A binder for this site on a bacterial DUF3303 domain-containing protein had to reconcile several kinds of chemistry. Acidic and basic side chains sat close together on the helices, while hydrophobic residues and the polar backbone of a strand lay nearby. Covering such a surface displaces water, so buried charges and hydrogen-bonding groups generally need new partners.

Target sequence: MYFMNICTWSPEDEKEVEKRRANWKWPKGVNVICEFIDLQGCRAINVIEADASGLIASRKSWIDVMLFETFPVHPFGASKDLLKK

Starting antibody Fv: VH: EVQLVESGGGLVQPGGSLRLSCAASGFTFSDKDMNWVRQAPGKGLEWVGEIRNKANSYTTHYAESVKGRFTISRDDSKNSLYLQMNSLKTEDTAVYYCARVKGPSGPFQPAPYLFDPWGQGTTVTVSS VL: DIVMTQTPLSLSVTPGQPASISCKSSQSLYDEDGILHLNWVLQKPGQSPQRLIYEGSYLASGVPDRFSGSGSGTDFTLKISRVEAEDVGVYYCMQGLSLPTFGQGTKLEIK

Here is the predicted structure of the unmutated complex.
């Protein structure tokens, strides 16, 4: 199942989030389709393919600094090619 | 820099009242849940209470040892947290710390109790 | 109220040697999403408390990797692989599953 995640954090944590992300790896069993950072700061957006346990595992080390908005999505239109391997 | 500075501690007689303040800087105060934690002389840490952020309607909770006697409030326009202490007892003698919950908090994802930073503390002494 | 019990209450360690601190909770600290609400806090001499470990095992920013946390359910351990002089202080476990409660603290000293 595909999930879109919109991740937000506080401005004072921007440098900490950047440093942590550079050294952090997605959990096994999570297929990352795309990952974007908001150029205005304090937000990241990703689409992943995972089950519920993979979704929870991808959040665990971030719950101290991030709010998550997560909802299921499915390929549509031109985005179908992003999901082929 | 994120900073918390407590003030208003002092000597007070049993049955008296005291109001502590905590001045916050370096972050968006209205987005954060805030807590009070105390430490009696030579003792460990004891959670006193919390006030949640604007998004969580400023809901408060208290430890049983202080419920009904202490009131936590905040003024987001002044970046300030307050602790009103009434009917003080000698066992309320402690250093009082204000503490910020680090993460953003919302009604569907309450921030976990991870306190960062803590203030330097202000001392309250309740004695005759 | 969730009761947090630490052992030992005092620990004296030769520099460079390992240290281990135990914490037990009166009930499981996992929430319904499987998140562990166990934190470790350090209070160095003459200082205010500071965060150390969250969710039982994640190091807070700036904490050296000689610190580690482990355990599950109700039994938790903080380990320091090689104790240094700067590690002196009182270590508290804290639960955040409900209204927060702390362990009694473990005072770490250098021999």
């Amino acid at each position: 199942m595909y999930f879109m995640n919109i991740c937000t954090w506080s401005p004072e944590d921007e440098k900490e989030v950047e440093k942590r992300r550079a050294n952090w790896k997605w959990p096994k069993g999570v297929n990352v389709i795309c990952e974007f950072i908001d150029l205005q700061g304090c937000r990241a957006i990703n689409v992943i393919e995972a089950d519920a346990s993979g979704l929870i595992a991808s959040r665990k080390s971030w719950i101290d600094v991030m709010l998550f908005e997560t909802f299921p999505v499915h390929p549509f239109g031109a985005s179908k090619d992003l999901l082929k391997k | 820099e994120v900073q918390l500075v407590e003030s208003g501690g002092g000597l007070v007689q049993p049955g008296g009242s005291l109001r502590l303040s905590c001045a916050a800087s370096g972050f968006t105060f209205s987005d954060k849940d805030m807590n009070w934690v105390r430490q009696a002389p030579g003792k460990g840490l004891e959670w006193v209470g919390e006030i949640r952020n604007k998004a969580n309607s400023y809901t408060t909770h208290y430890a049983e040892s202080v419920k009904g006697r202490f009131t936590i409030s905040r003024d987001d326009s002044k970046n300030s947290l307050y602790l009103q202490m009434n009917s003080l007892k000698t066992e309320d003698t402690a250093v009082y710390y204000c503490a910020r919950v680090k993460g953003p908090s919302g009604p569907f994802q309450p921030a976990p109790y991870l306190f960062d930073p803590w203030g330097q503390g202000t001392t309250v002494t309740v004695s005759s | 109220d969730i009761v947090m019990t630490q052992t030992p209450l005092s620990l004296s360690v030769t520099p460079g040697q390992p240290a281990s601190i135990s914490c037990k909770s009166s009930q499981s600290l996992y929430d319904e999403d499987g998140i562990l609400h166990l934190n470790w806090v350090l209070q160095k001499p003459g200082q205010s408390p500071q965060r150390l470990i969250y969710e039982g095992s994640y190091l807070a920013s700036g904490v050296p990797d000689r610190f580690s946390g482990s355990g599950s359910g109700t039994d938790f351990t903080l380990k320091i692989s090689r104790v240094e002089a700067e590690d002196v202080g009182v270590y508290y476990c804290m639960q955040g599953l409900s209204l927060p409660t702390f362990g009694q603290g473990t005072k770490l000293e250098i021999k």

All structures and binding outcomes described here were computed, and none was measured. Antibody residues are marked HC (heavy chain) or LC (light chain) and numbered sequentially along each chain rather than by an antibody scheme. Each design was compared with the parent, meaning the best design up to that point.

## Design 1: HC F27R

HC F27, in CDR-H1, rested against target E12. Replacing it with arginine decreased predicted affinity. The variant could not be placed reliably on the target, so there was no evidence for the salt bridge that an arginine near a glutamate might suggest.

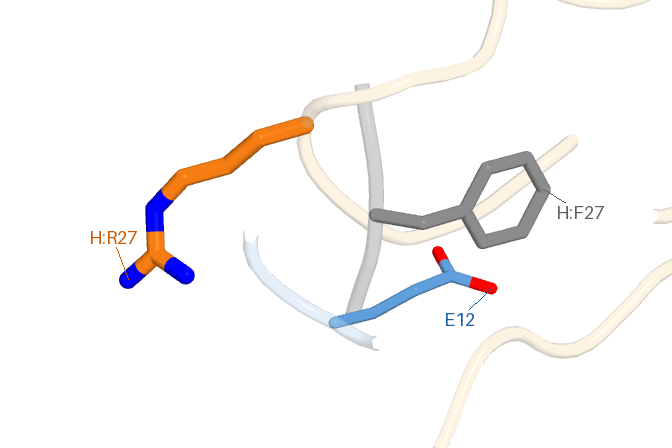
HC F27R beside target E12, with the old side chain gray, the new one orange and target residues blue. In every panel, a dashed line is a polar contact in that particular model; the description keeps to bonds found in a majority of the models.

## Design 2: HC K32Y and HC P104F

HC K32, in CDR-H1, hydrogen-bonded to target S10 and formed a salt bridge with E12, while HC P104, in CDR-H3, lay against target V65, M66 and L67. With both made aromatic, predicted binding was much weaker. The binding geometry became uncertain, and either the lost charge or the added bulk could have been responsible.

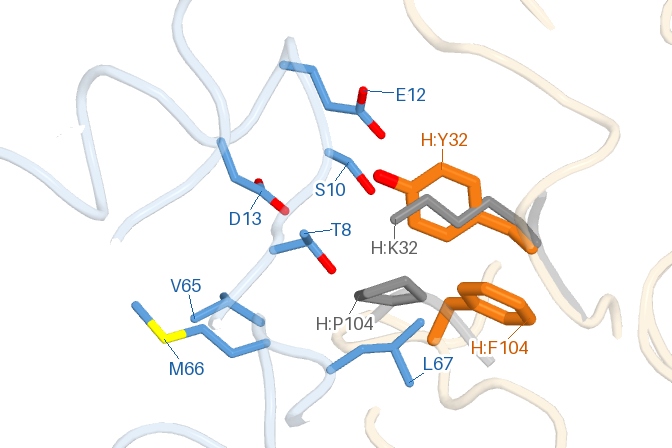
HC K32Y and P104F laid onto the parent's pose, with target T8, S10, E12, D13 and V65 to L67.

## Design 3: HC G106T and LC S61Y

HC G106, in CDR-H3, only grazed target L67, and LC S61, in CDR-L2, touched target E16. Substituting threonine and tyrosine, respectively, brought a large predicted gain, and this design became the parent.

The threonine settled against target L67, and the tyrosine spanned E16 and K19. Both larger side chains probably filled unused space, though their contributions were not separated. The gain came even as HC P104 lost contact with target V65 and LC R51 approached the similarly charged target R20.

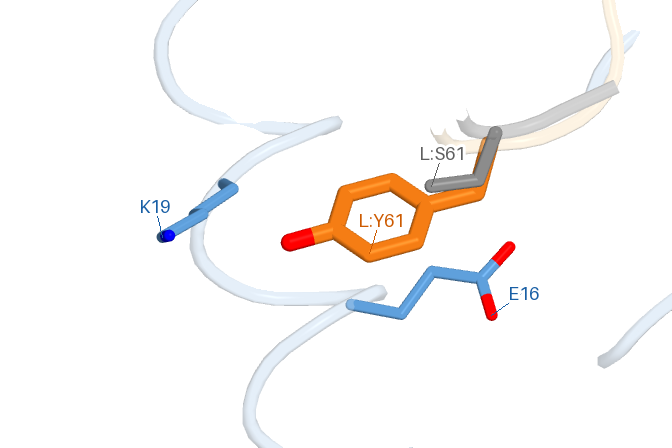
LC S61Y with target E16 and K19.

## Design 4: HC G26S and HC F27H

In CDR-H1, HC G26 brushed target E12, and HC F27 leaned on it. The serine and histidine pair was predicted to be deleterious. Serine remained marginal and histidine held no consistent contact, although HC T28 now touched target P11 and hydrogen-bonded to E12. Losing the phenylalanine contact may have outweighed those additions.

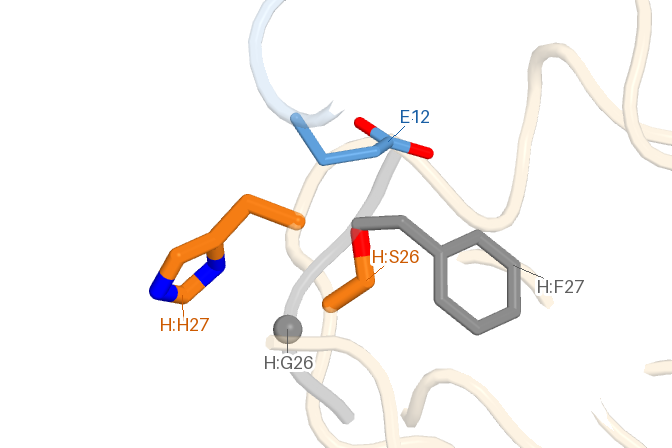
HC G26S and F27H near target E12.

## Design 5: HC P104D and HC Q109M

Both CDR-H3 residues touched target L67, and HC Q109 also hydrogen-bonded to the backbone of target M66 and F68. Predicted affinity fell sharply with the two substitutions, and no dependable pose emerged. Aspartate would put charge beside a hydrophobic residue, and methionine lacks glutamine's amide, so either could have contributed.

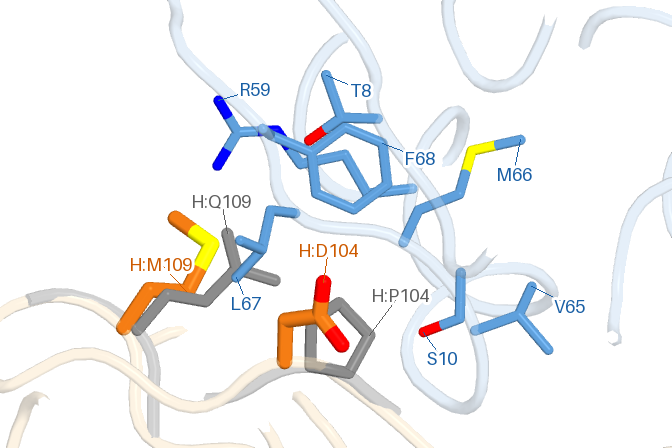
HC P104D and Q109M laid onto the parent's pose, with target T8, S10, R59 and V65 to F68.

## Design 6: HC F27A

Alanine removed the ring with which HC F27 met target E12. The result was a predicted loss. Alanine still touched E12, HC T28 gained a hydrogen bond to it, and LC I35 reached target I63, so the contacts did not explain the outcome. The ring may have helped support the shape of CDR-H1.

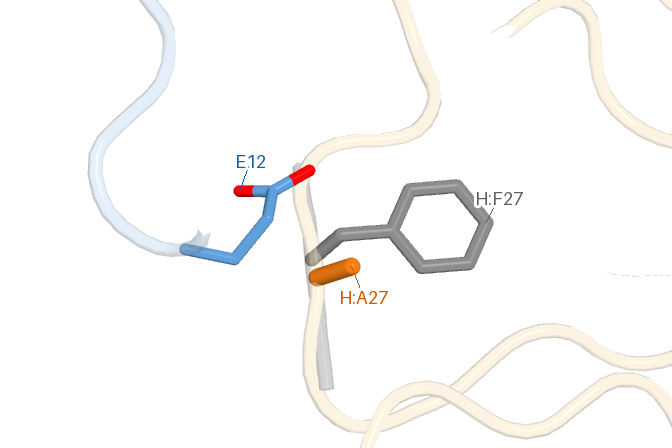
HC F27A beside target E12.

## Design 7: HC Q109V

Valine replaced the glutamine that bonded to the backbone of target M66 and F68. Predicted binding was far weaker, and the complex was poorly defined. Valine is short and has no side-chain hydrogen-bonding groups, which likely left that backbone without a partner.

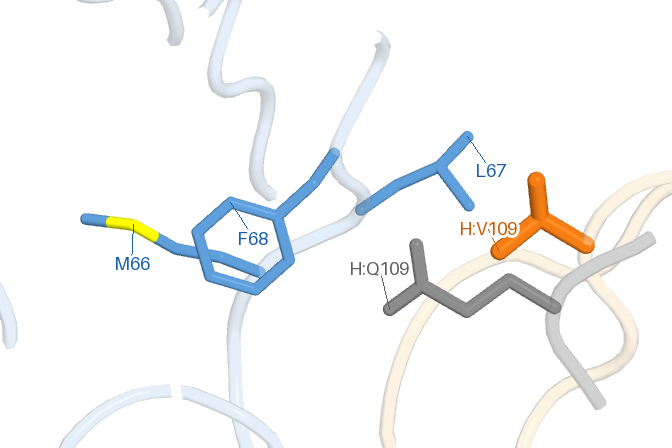
HC Q109V with target M66, L67 and F68.

## Design 8: HC Q109Y

The same glutamine, lying along target M66 to F68, became tyrosine. This was predicted to be very harmful. No reliable placement was found, suggesting that a hydroxyl on a bulky ring could not reproduce the geometry of the amide's hydrogen bonds.

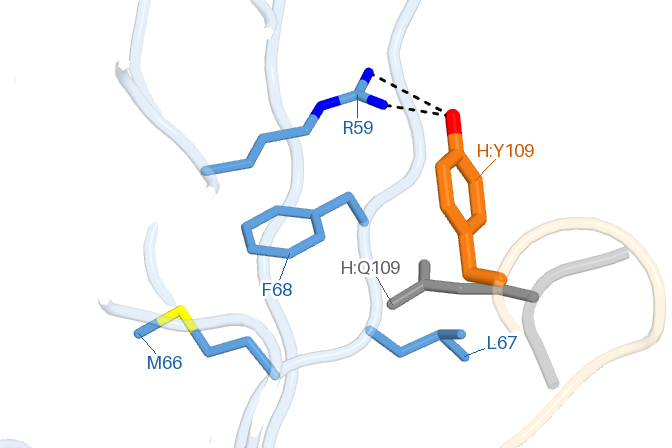
HC Q109Y with target R59, M66, L67 and F68.

## Design 9: HC P112F

HC P112, in CDR-H3, sat against target I63. Phenylalanine here caused a large predicted loss. It still touched I63, and HC P104 gained contact with target M66, but LC Y58 lost contact with target K60. The larger ring, or the removal of proline's backbone constraint, may have shifted the fit across both chains.

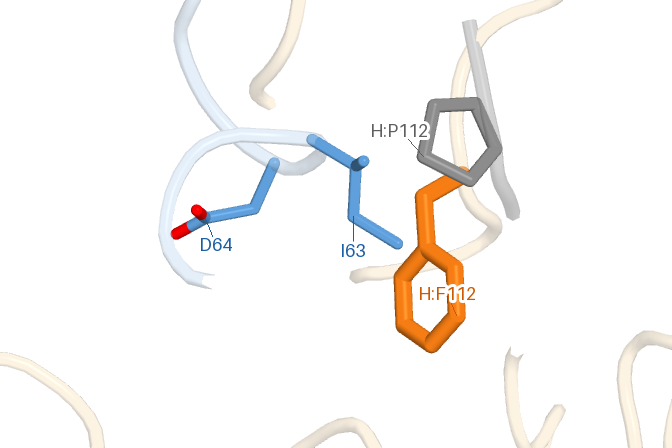
HC P112F with target I63 and D64.

## Design 10: LC Y30E

LC Y30, in CDR-L1, had no lasting contact with the target. With glutamate in its place, predicted affinity increased, and the substitution was carried forward.

The glutamate made no lasting contact either, although LC Y61 now extended to target R20. Direct contacts therefore offered no explanation. A small loop adjustment or longer-range attraction to the target's basic residues was possible.

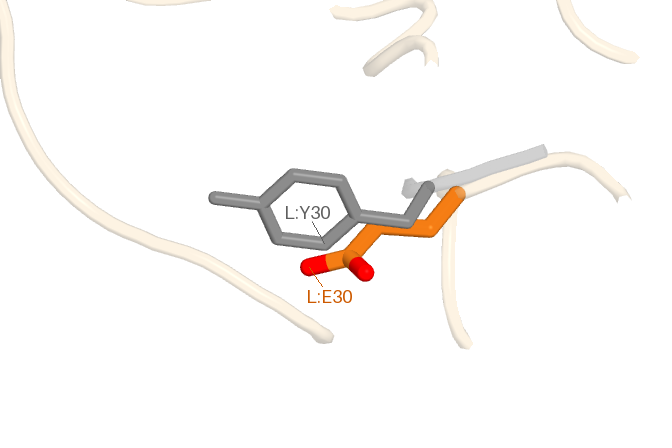
LC Y30E, with no target residue close enough to be drawn.

## Design 11: HC P104F and LC Y58F

HC P104 touched target L67, and LC Y58, in CDR-L2, covered target K60 and S61. Changing both to phenylalanine was predicted to be strongly deleterious.

HC F104 reached target T8, W9 and S10 as well as L67, while LC F58 retained only target S61. Target E12 lost its contact with HC F27 and its salt bridge with HC K32, and LC Y54 no longer pressed against target S61. The new contacts seemingly came at the expense of established ones, but the cost could not be assigned to one substitution.

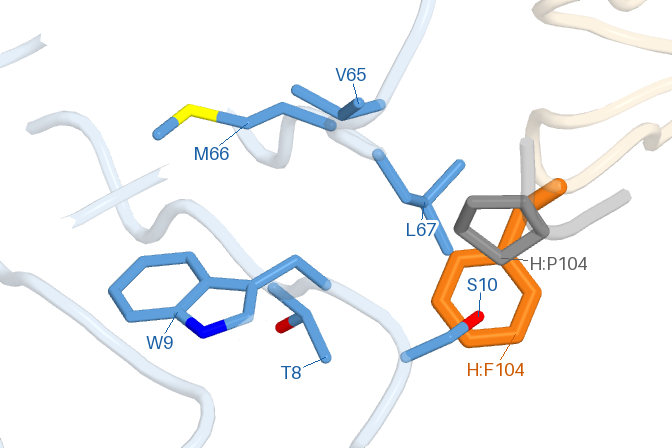
HC P104F with target T8 to S10 and V65 to L67.

## Design 12: HC P104Y

Here the proline beside target L67 was changed alone, to tyrosine. Predicted affinity decreased steeply. The ring touched target W9, S10 and L67, but HC F27 parted from target E12 and LC Y61 from target R20. As with phenylalanine, a bulky replacement for proline may have unsettled the wider interface even while adding local contacts.

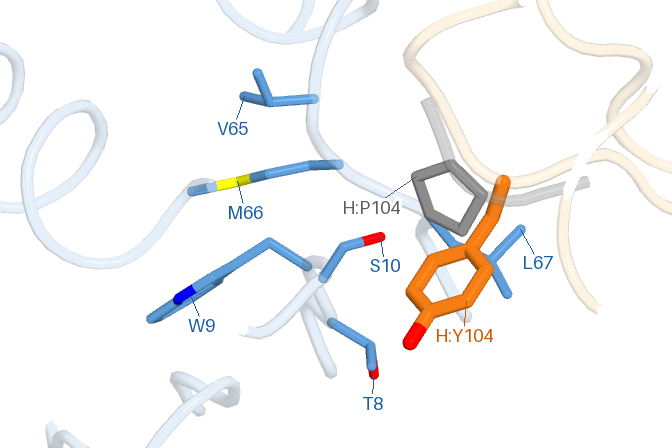
HC P104Y with target T8 to S10 and V65 to L67.

## Design 13: LC Y54K

The framework residue LC Y54 hydrogen-bonded to target R20, D64 and the backbone of S61, while nestling against the latter two. Lysine made predicted binding much weaker, leaving the pose unresolved. Although it could in principle pair with target D64, it lacked the ring and hydroxyl and would bring positive charge near R20.

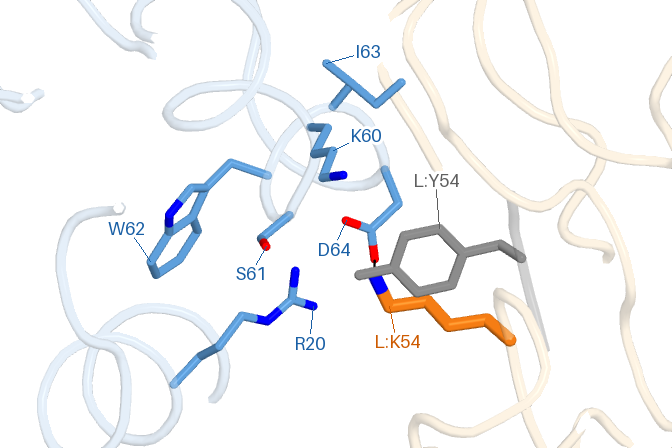
LC Y54K with target R20 and K60 to D64.

## Design 14: LC Y54D

Aspartate next replaced the tyrosine linking target R20, S61 and D64. A large predicted loss followed, again without a trustworthy pose. Aspartate was probably too short to span those residues and might repel D64. The results with both charges suggested that this spot suited a neutral ring able to donate and accept hydrogen bonds.

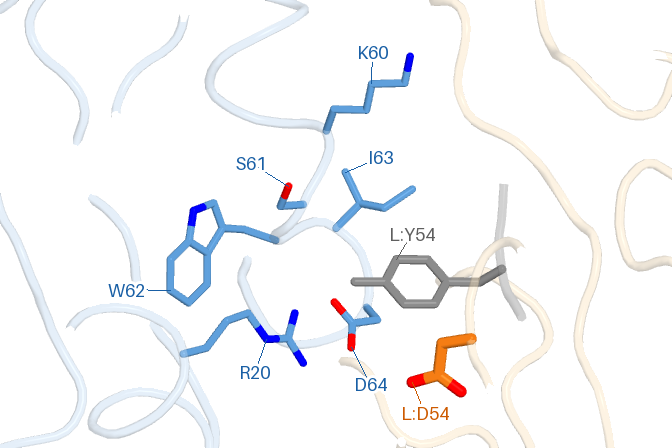
LC Y54D with target R20 and K60 to D64.

## Design 15: HC G26S

HC G26, at the fringe of target E12, became serine on its own. The substitution was predicted to be neutral, and the parent was retained. Serine scarcely reached E12 either, and the outcome pointed to HC F27H as the likelier cause of the predicted loss in design 4.

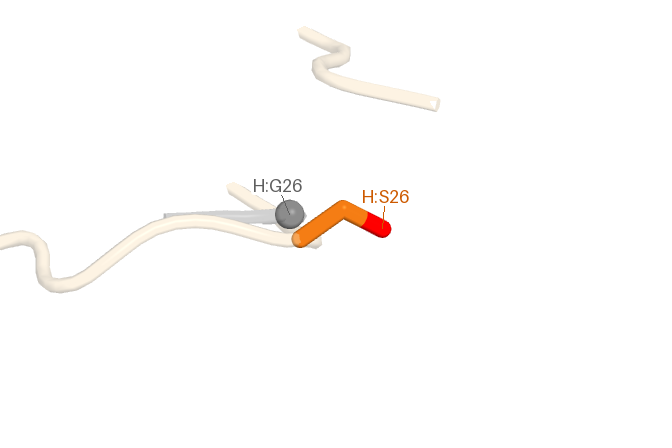
HC G26S, with no target residue near enough to be drawn.

## Design 16: HC K102D

HC K102, in CDR-H3, formed salt bridges with target D13 and E16 and touched V65. Reversing its charge with aspartate greatly decreased predicted affinity. No clear binding arrangement remained, plausibly because attraction to the acidic patch had turned into repulsion.

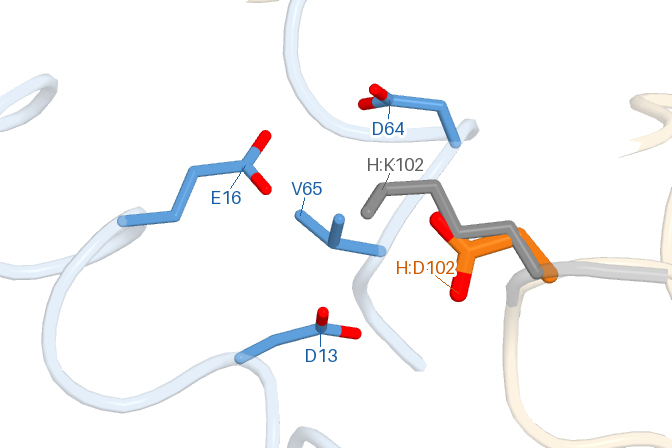
HC K102D laid onto the parent's pose, with target D13, E16, D64 and V65.

## Design 17: LC I35Y

LC I35, in CDR-L1, contacted target K60. Tyrosine at this position was predicted to be beneficial and was kept. It maintained the K60 contact and extended to target I56 and I63, probably because its broad ring could cover both isoleucines along with the lysine's hydrocarbon stem.

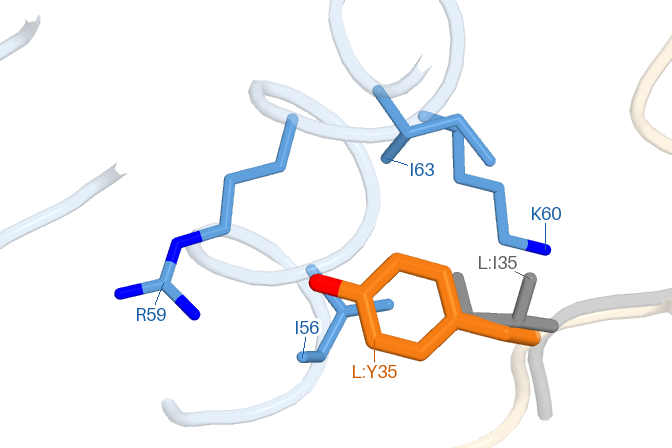
LC I35Y with target I56, R59, K60 and I63.

## What the predictions favored

Design 17 was the best overall, with far stronger predicted binding than the start. It carried HC G106T together with LC Y30E, I35Y and S61Y.

Its sequence: VH: EVQLVESGGGLVQPGGSLRLSCAASGFTFSDKDMNWVRQAPGKGLEWVGEIRNKANSYTTHYAESVKGRFTISRDDSKNSLYLQMNSLKTEDTAVYYCARVKGPSTPFQPAPYLFDPWGQGTTVTVSS VL: DIVMTQTPLSLSVTPGQPASISCKSSQSLEDEDGYLHLNWVLQKPGQSPQRLIYEGSYLAYGVPDRFSGSGSGTDFTLKISRVEAEDVGVYYCMQGLSLPTFGQGTKLEIK

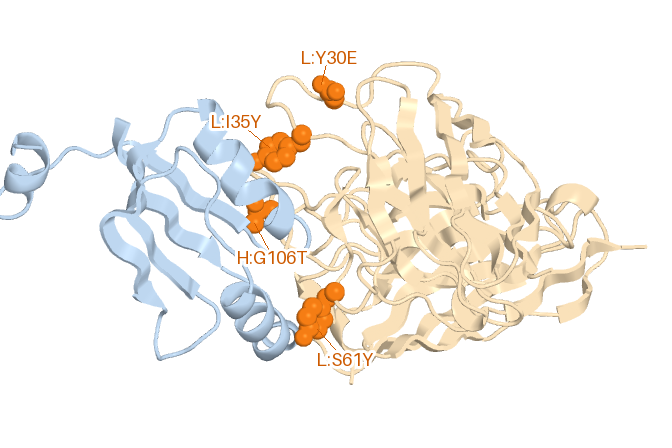
The whole final complex, with the target pale blue, the binder pale orange and side chains that differ from the start as orange spheres.

The predictions favored positive charge facing the target's acidic patch: HC K32 and R100 against target E12, and HC K102 against target D13 and E16. Of these, only HC K102 was changed alone. They also favored neutral hydrogen-bonding side chains of the appropriate shape, namely the amide of HC Q109 along the backbone of target M66 and F68, and the tyrosine at LC 54 between target R20, S61 and D64.

Around that core, the preferred designs covered more surface, with LC Y35 over target I56, K60 and I63, LC Y61 along target E16, K19 and R20, and HC T106 against target L67. HC T106 and LC Y61 were assessed only as a pair. Glutamate was favored over tyrosine at LC 30, apparently through an indirect effect.

The predictions argued against reversing the charge of HC K102, placing a charge at LC 54, giving up the amide of HC Q109 or the phenyl ring of HC F27, and exchanging HC P104 or P112 for aromatic residues. Added bulk was favored where it extended the interface and left its established contacts largely intact.